The target was an ACT domain-containing protein from Archaeoglobi, possibly just one domain of it.

Target sequence: MVKQLSVFVENKPGRLAAVTKVLYEKGVNLRAFMIADAGDFGIIRMVVDKTDEAFNALKSAGFTVTLNEVLAVEVEDRPGELYRISKALGDEGINIEYVYAFTSEKHRALIIFRVDNNERAMKVLEKMNVLFKGSID

Starting minibinder sequence: SSEEERQKVKRGLERILRIVQRNKKGGSEEDTEEGVEIAEELLKEVDDSEGDVKSFYRKVIEYIKNGKLDRAERSLKAMLDHL

Predicted complex (target, then binder):
């Protein structure tokens, strides 16, 4: 499990730049992100290297931000890895609510999952030996 | 505590969502008025610095009043997913 930042915003020009400016000014590295679009509003979901510092900075800048626990896996950046993981979770009856991924220069992918059953998903992912065991920091 | 406040907000939003979902199936003016009243009470508690949250409540109220129930539902689900 890793910590995810969730920022609720009205969809209008410049909101992503404003959020990322806060991260930039604090020297926070963005490891993975997605934007969930809900029409007039959106959720910017992020995994960063300095989570508590980013949370406090975003809150102080007036953003509406929360923290969540999400699953993280680390795999080789090659064809079929997302399929292999998503099939294994689906075969166990685990629903994936959302997923996003980021790759690094080391040819590795960090894949973030929100699921409906963390305990069962952890068991599946542990058996597959894909759970992220490193530090985001 | 901030967790108690967050849970109160979640319960209020869930109630509005249920009213909106019921209204979509065979709505009444009473359901519309109840949903708006709950949203207005939640808006009163929003700090002036939280402009995105204030905009959220204002738009949800507008959508419910104008019968744009799919937009209201989508917006409510987004806030609940964020919380």
């Amino acid at each position: 499990m890793v910590k995810q930042l969730s920022v609720f915003v009205e969809n209008k020009p410049g909101r992503l730049a404003a959020v990322t400016k806060v991260l930039y000014e604090k020297g926070v590295n963005l490891r993975a992100f997605m934007i969930a679009d809900a029409g007039d509003f959106g959720i910017i979901r992020m995994v960063v290297d300095k989570t508590d510092e980013a949370f406090n900075a975003l809150k102080s800048a007036g953003f509406t931000v929360t923290l969540n626990e999400v699953l993280a896996v680390e795999v080789e950046d090659r064809p079929g890895e997302l399929y292999r993981i998503s099939k294994a979770l689906g075969d166990e009856g685990i629903n994936i609510e959302y997923v996003y991924a980021f790759t690094s220069e080391k040819h590795r992918a960090l894949i973030i999952f929100r699921v409906d059953n963390n305990e069962r998903a952890m068991k599946v992912l542990e058996k597959m030996n894909v759970l992220f065991k490193g530090s985001i920091d | 505590s901030s967790e108690e406040e967050r849970q109160k907000v979640k319960r209020g939003l869930e109630r509005i969502l249920r009213i909106v979902q019921r209204n979509k199936k065979g709505g009444s003016e009473e359901d519309t008025e109840e949903g708006v009243e709950i949203a207005e009470e939640l808006l009163k508690e929003v700090d002036d610095s939280e402009g995105d949250v204030k905009s959220f409540y204002r738009k949800v109220i507008e959508y419910i009043k104008n019968g744009k129930l799919d937009r209201a539902e989508r917006s409510l689900k987004a806030m609940l997913d964020h919380l």

Every structure and outcome here reflects a computer prediction of the interface, and none was measured in a lab.

## Round 1: position 71

The first swap was R to Y at position 71, in the binder's fourth helix, where the arginine formed a salt bridge with the target's D40. Predicted affinity stayed about level, so the starting sequence remained the working design. The tyrosine found no lasting contact, which suggested that the bridge had contributed little.

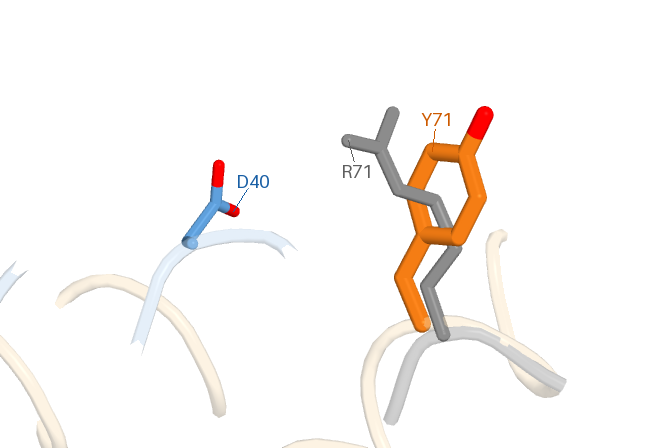
R to Y at position 71 near the target's D40, with the old side chain gray, the new one orange and target residues blue. Each close-up shows one of several predicted models, with close polar atoms joined by dashes; only those that persist from model to model count as bonds in the text.

## Round 2: positions 4 and 82

This round combined E to P at position 4 with H to F at position 82. Binder E4, in the first helix, had no steady partner. H82, at the end of the fourth, hydrogen bonded to the target's S6 and T66 and lay against S6, V7, F8, I43, T64, V65 and T66.

Predicted affinity increased greatly, and this became the working design. F82 occupied the same patch without the hydrogen bonds, while binder E50 gained one to the target's T64. A nonpolar ring probably suited this partly greasy surface better. P4 made no steady contact, making F82 the likelier cause, though the swaps were not separated.

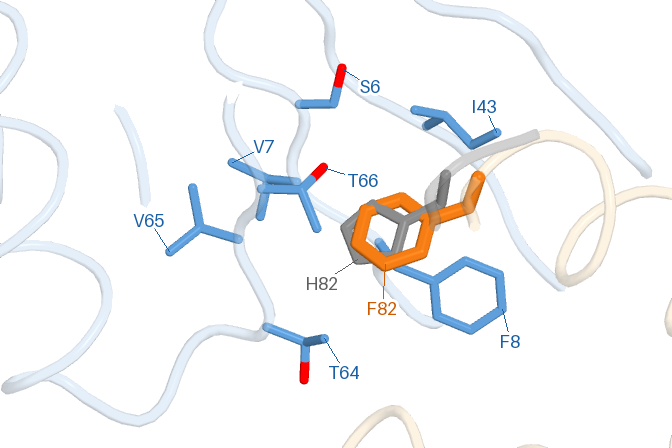
H to F at position 82, with target residues S6, F8, I43 and T64 to T66.

## Round 3: position 82

Next came F to L at position 82, replacing the ring that covered the target's S6 to F8, I43 and T64 to T66. The variant was expected to be a much weaker binder and was dropped. Leucine made a backbone hydrogen bond to T66 but no longer reached V7, T64 or V65, and binder D52 lost its salt bridge to the target's R15. Hydrophobicity alone was apparently not enough.

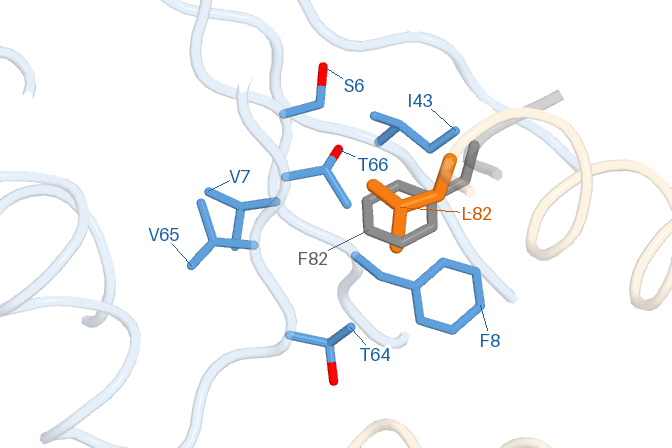
F to L at position 82, with target residues S6 to F8, I43 and T64 to T66.

## Round 4: positions 50 and 63

The swaps were E to R at position 50 and Y to E at position 63. Binder E50, in a loop, hydrogen bonded to the target's T64, and Y63, in the third helix, to its D40.

Predicted affinity decreased sharply, ruling out the pair. R50 only grazed T64, and E63 put a negative charge beside D40. Binder K59 switched its salt bridge from the target's E10 to D40. Charge repulsion was a plausible cause, though either swap could have contributed.

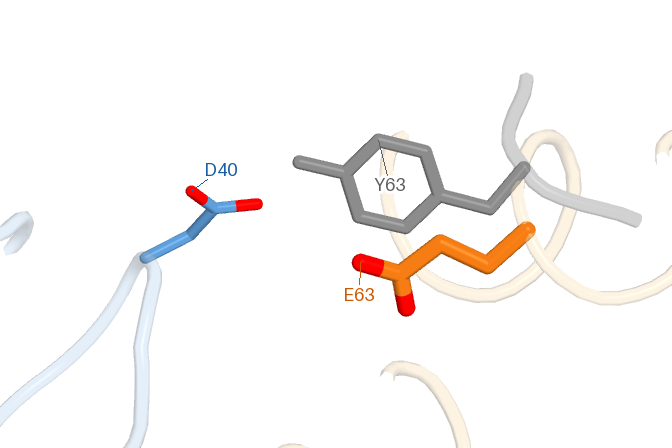
Y to E at position 63, beside the target's D40.

## Round 5: positions 55 and 56

Two neighbors in the third helix changed, S to P at position 55 and F to Q at position 56. The serine had hydrogen bonded to the target's E10, and the phenylalanine had rested on its F8 and F41.

A weaker binder was expected, and the working design stood. The pose moved and P55 lost touch with E10, while Q56 stayed against both rings and hydrogen bonded to D40. Proline may have strained the helix, and a polar amide was probably a poorer partner for aromatic rings.

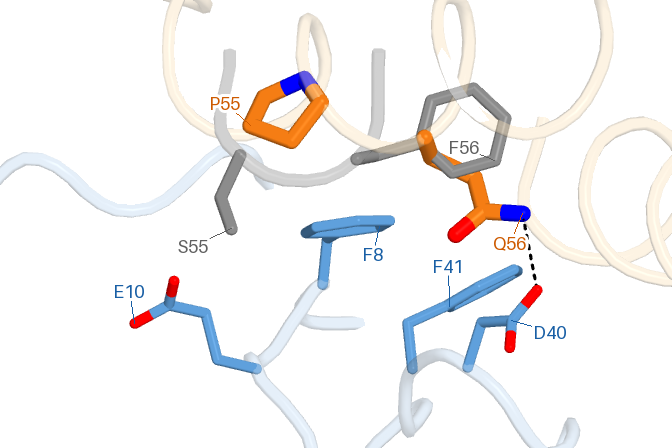
F to Q at position 56 and S to P at position 55, with target residues F8, E10, D40 and F41.

## Round 6: positions 52 and 79

Here the swaps were D to F at position 52 and M to S at position 79. Binder D52, in the third helix, touched the target's F8 and V9, hydrogen bonded to the backbone of E10 despite their like charges, and formed a salt bridge with R15. M79, in the fourth, leaned on F8.

The pair brought a large decrease in predicted affinity and was discarded. F52 spread over the target's F8 to E10, F41 and T64 but could make neither polar interaction, and binder S55 let go of E10. S79 still touched F8, with much less nonpolar surface. Either loss could have mattered.

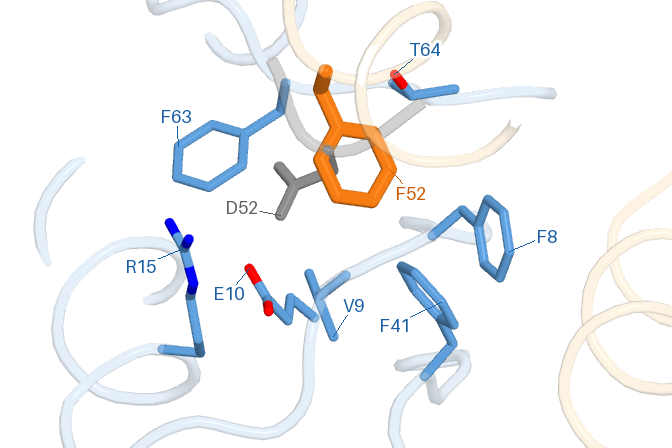
D to F at position 52, with target residues F8 to E10, R15, F41 and T64.

## Round 7: position 82

A single swap, F to I at position 82, replaced the ring lying across the target's S6 to F8, I43 and T64 to T66. Predicted affinity decreased steeply, so F82 stayed. Isoleucine gained a backbone hydrogen bond to T66 but missed I43 and V65, and binder E50 lost its bond to T64. Like leucine, it seemed unable to span the patch.

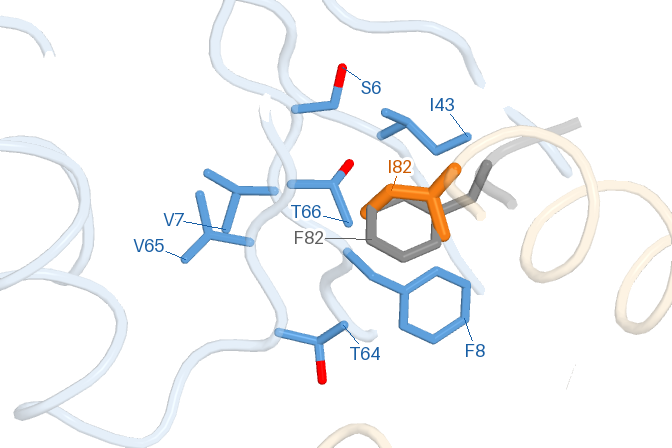
F to I at position 82, with target residues S6 to F8, I43 and T64 to T66.

## Round 8: positions 52 and 71

This round paired D to L at position 52 with R to E at position 71. Binder D52 engaged the target's F8 to E10 and R15, while R71 bridged to D40.

The result was expected to be a weaker binder and was not kept. L52 made nonpolar contact with F8 to E10 and F41, E71 had no steady partner, and binder K59 lost its bridge to E10. Since R71 had been dispensable in round 1, the missing polar bonds of D52 were the likelier cause, although the new negative charge might also have hurt.

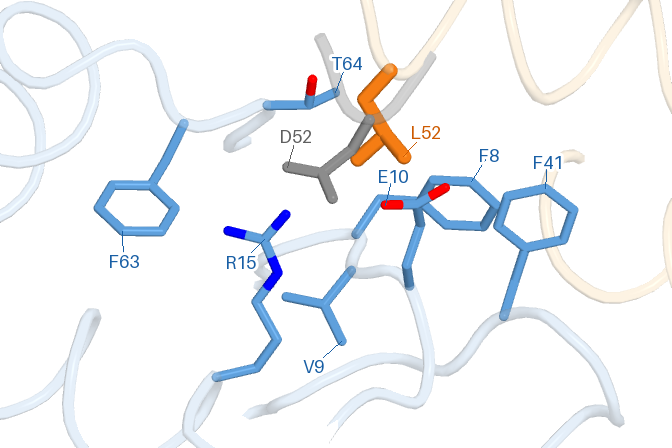
D to L at position 52, with target residues F8 to E10, R15, F41 and T64.

## Round 9: position 63

The swap Y to F at position 63 removed the hydroxyl from a binder residue that hydrogen bonded to the target's D40. Predicted affinity increased, and the variant took over as the working design. The ring now simply rested against D40. Possibly the hydrogen bond had not repaid the cost of pulling water away from both partners, but the contacts alone did not explain the gain.

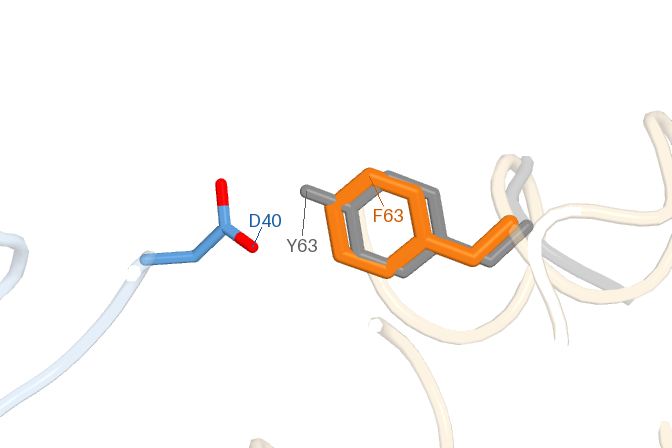
Y to F at position 63, next to the target's D40.

## Round 10: positions 63 and 82

Two binder rings changed, F to V at position 63 and F to Y at position 82. The first had touched the target's D40, the second the patch around F8, I43 and T64. A far weaker binder was expected, and neither swap was retained. With no reliable pose, the cause stayed open: valine may have been too short, or the tyrosine hydroxyl hard to accommodate.

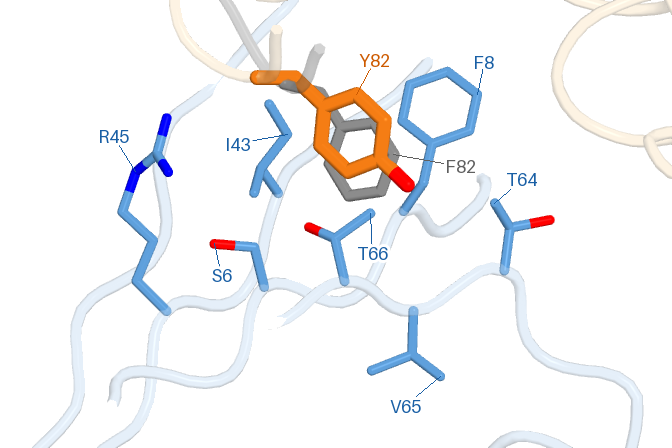
F to Y at position 82, with target residues S6, F8, I43, R45 and T64 to T66.

## Round 11: positions 50 and 82

The swaps were E to P at position 50 and F to N at position 82. Binder E50 hydrogen bonded to the target's T64, at the edge of the patch under F82. Predicted affinity decreased heavily, and the variant was set aside. Its placement was too uncertain to read contacts from. Small, polar asparagine was probably a poor substitute for the ring, and proline may have distorted the loop.

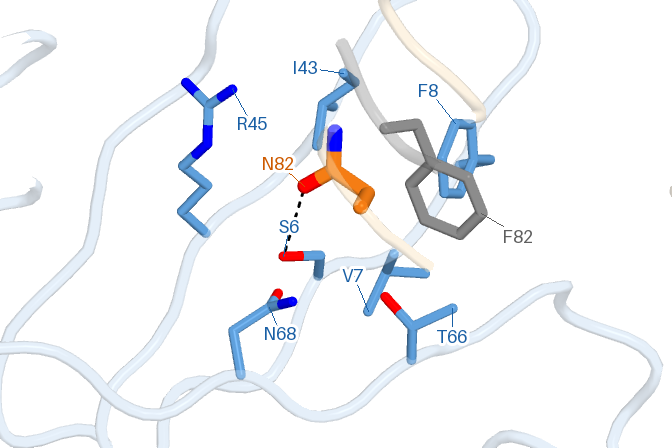
F to N at position 82, with target residues S6 to F8, I43, R45 and T66.

## Round 12: positions 52 and 56

Next were D to N at position 52 and F to Y at position 56. Binder D52 held the target's V9, E10 backbone and R15, while F56 sat against F8 and F41.

Though chemically modest, the pair was expected to make a much weaker binder and was rejected. N52 bonded instead to the backbone of the target's G62. Y56 kept both aromatic contacts and bonded to the F8 backbone, while binder E50 and S55 lost their hydrogen bonds. Losing the charge at 52, or fitting in a hydroxyl at 56, may have disrupted the polar network.

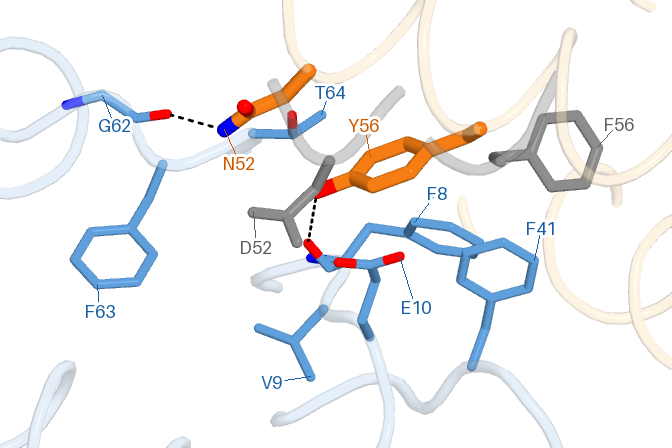
D to N at position 52 and F to Y at position 56, with target residues F8 to E10, F41 and G62.

## Round 13: positions 81 and 82

This round joined D to E at position 81 with F to H at position 82. Binder D81 touched the target's I43 and formed a salt bridge with R45, beside F82 on its usual patch.

Predicted affinity decreased, leaving the working design in place. E81 preserved the aspartate's contacts. H82 regained its hydrogen bonds to S6 and T66, while binder E50 lost its bond to T64. This mirrored round 2 and again suggested that a nonpolar ring was worth more than those histidine bonds.

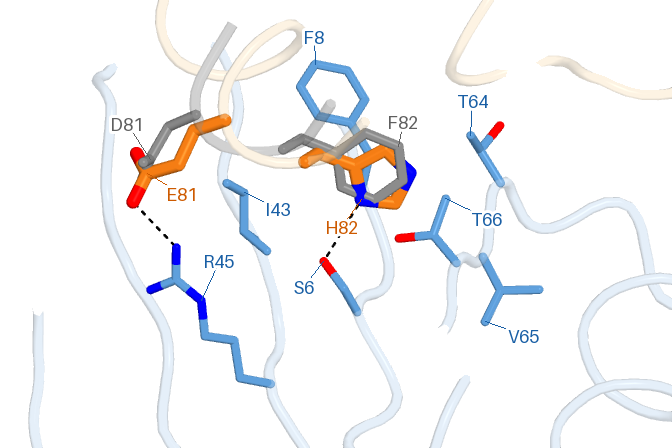
F to H at position 82 and D to E at position 81, with target residues S6, F8, I43, R45 and T66.

## Round 14: positions 31 and 32

In the binder's second helix, the swaps were D to L at position 31 and T to A at position 32, where neither residue had a steady target contact. Predicted affinity was essentially unchanged, and the swaps were not adopted. The new side chains also stayed clear of the target, which likely explained it.

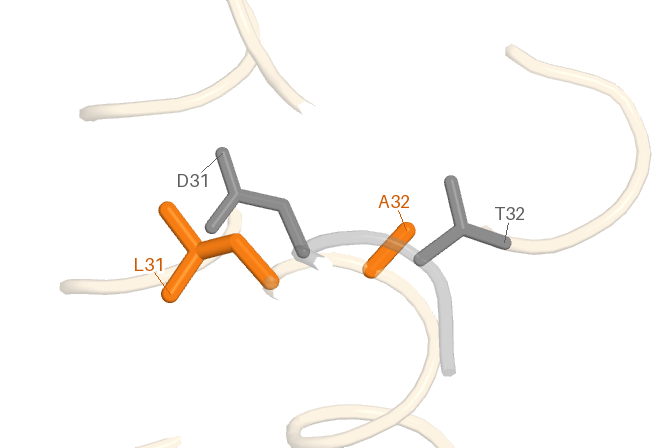
D to L at position 31 and T to A at position 32, with no target residue near enough to draw.

## Round 15: positions 53 and 78

The swaps were V to A at position 53 and A to I at position 78. Binder V53, in the third helix, touched the target's T64, and A78, in the fourth, only brushed F8, A38 and I43.

This variant was expected to be a stronger binder and became the working design. A53 still reached T64, while I78 settled against the target's A36 to A38 and F41 to I43. Binder D52 also picked up F8. The larger side chain probably filled space that alanine had left empty, though A53 may have helped too.

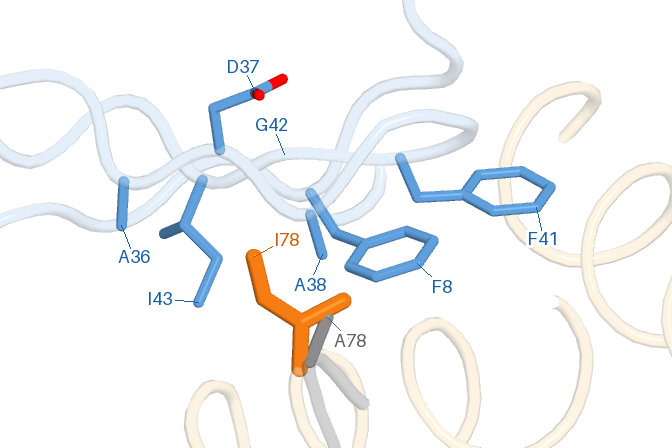
A to I at position 78, with target residues F8, A36 to A38 and F41 to I43.

## Round 16: positions 59 and 63

Here the swaps were K to E at position 59 and F to L at position 63, both in the third helix. The lysine had bridged to the target's E10 and lain along F41, and the phenylalanine had touched D40. Predicted affinity decreased markedly, so both were discarded. No trustworthy pose emerged. A negative charge near E10 and D40 would probably be repelled, and the lost ring may have added to the cost.

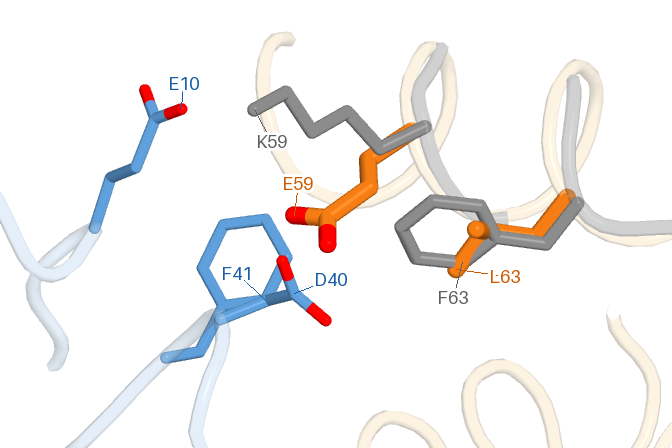
K to E at position 59 and F to L at position 63, overlaid on the earlier design's pose, with target residues E10, D40 and F41.

## Round 17: positions 78 and 82

This round combined I to M at position 78 with F to I at position 82. Binder I78 contacted the target's A36 to A38 and F41 to I43, and F82 the adjoining patch reaching to T66.

The expectation was a weaker binder, and the working design held. M78 gained F8 but lost A36 and F41, while I82 missed T64 and V65. Isoleucine at 82 had been costly alone in round 7, so methionine's own effect remained unclear.

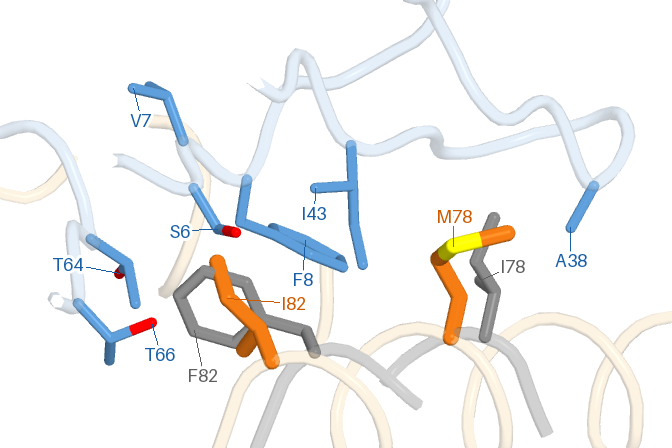
F to I at position 82 and I to M at position 78, with target residues F8, A38, I43, T64 and T66.

## Round 18: positions 78 and 82

The same sites received I to R at position 78 and F to L at position 82, replacing side chains that flanked the target's I43. Predicted affinity decreased by a wide margin, and the pair was dropped. The binder shifted, with R78 bonding to the target's D37 backbone but approaching the positively charged R45. L82 again missed V7, T64 and V65. Repulsion may have compounded the loss already seen with leucine.

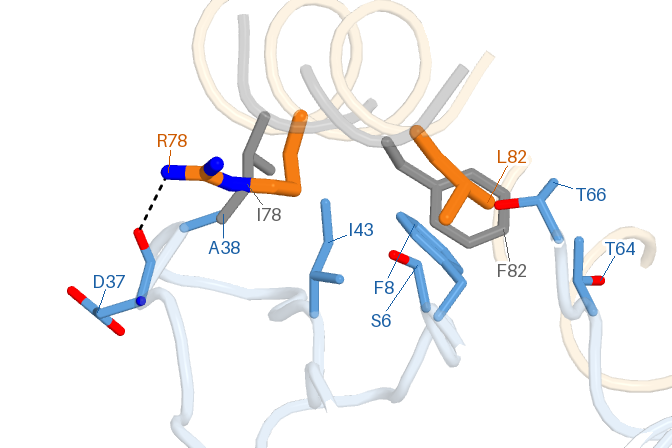
F to L at position 82 and I to R at position 78, with target residues F8, D37, A38, I43 and T66.

## Round 19: position 82

The swap was F to T at position 82, where the ring covered the target's S6 to F8, I43 and T64 to T66. A much weaker binder was expected, and F82 was kept. The complex could not be placed with confidence. Threonine was presumably too small and polar to cover this surface.

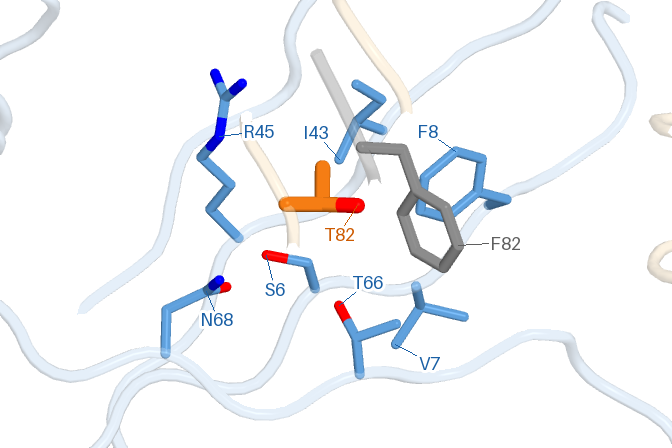
F to T at position 82, with target residues S6 to F8, I43, R45 and T66.

## The final design

The best design overall came from round 15 and carried P4, A53, F63, I78 and F82. Its interface was predicted with confidence, and it was expected to be a far stronger binder than the starting sequence.

Final sequence: SSEPERQKVKRGLERILRIVQRNKKGGSEEDTEEGVEIAEELLKEVDDSEGDAKSFYRKVIEFIKNGKLDRAERSLKIMLDFL

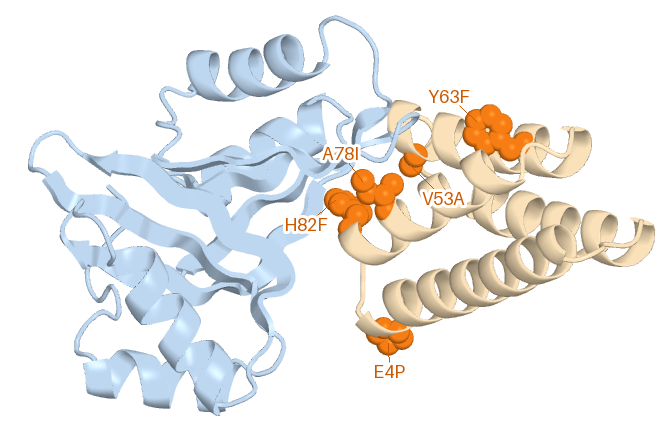
The whole final complex, with the target pale blue, the binder pale orange and side chains that differ from the start as orange spheres.

## What the target wanted

The predictions favored nonpolar coverage of the target's strands around F8, F41 and I43, supplied by the binder's third and fourth helices. The clearest preference was for phenylalanine at binder position 82, where leucine, isoleucine and threonine each greatly decreased predicted affinity. Phenylalanine also beat tyrosine at 63. Paired swaps gave less certain support to isoleucine at 78, phenylalanine at 56 and methionine at 79.

Beside that surface, the predictions favored keeping the binder's polar contacts: D52 with the target's R15 and E10 backbone, S55 and K59 with E10, and E50 with T64. These too were only changed in pairs. Binder positions 31, 32 and 71 looked tolerant.

The features to avoid, on this computed evidence, were smaller or more polar side chains at 82, loss of the aspartate at 52, proline within the third helix, negative charges facing the target's E10 and D40, and a positive charge near its R45.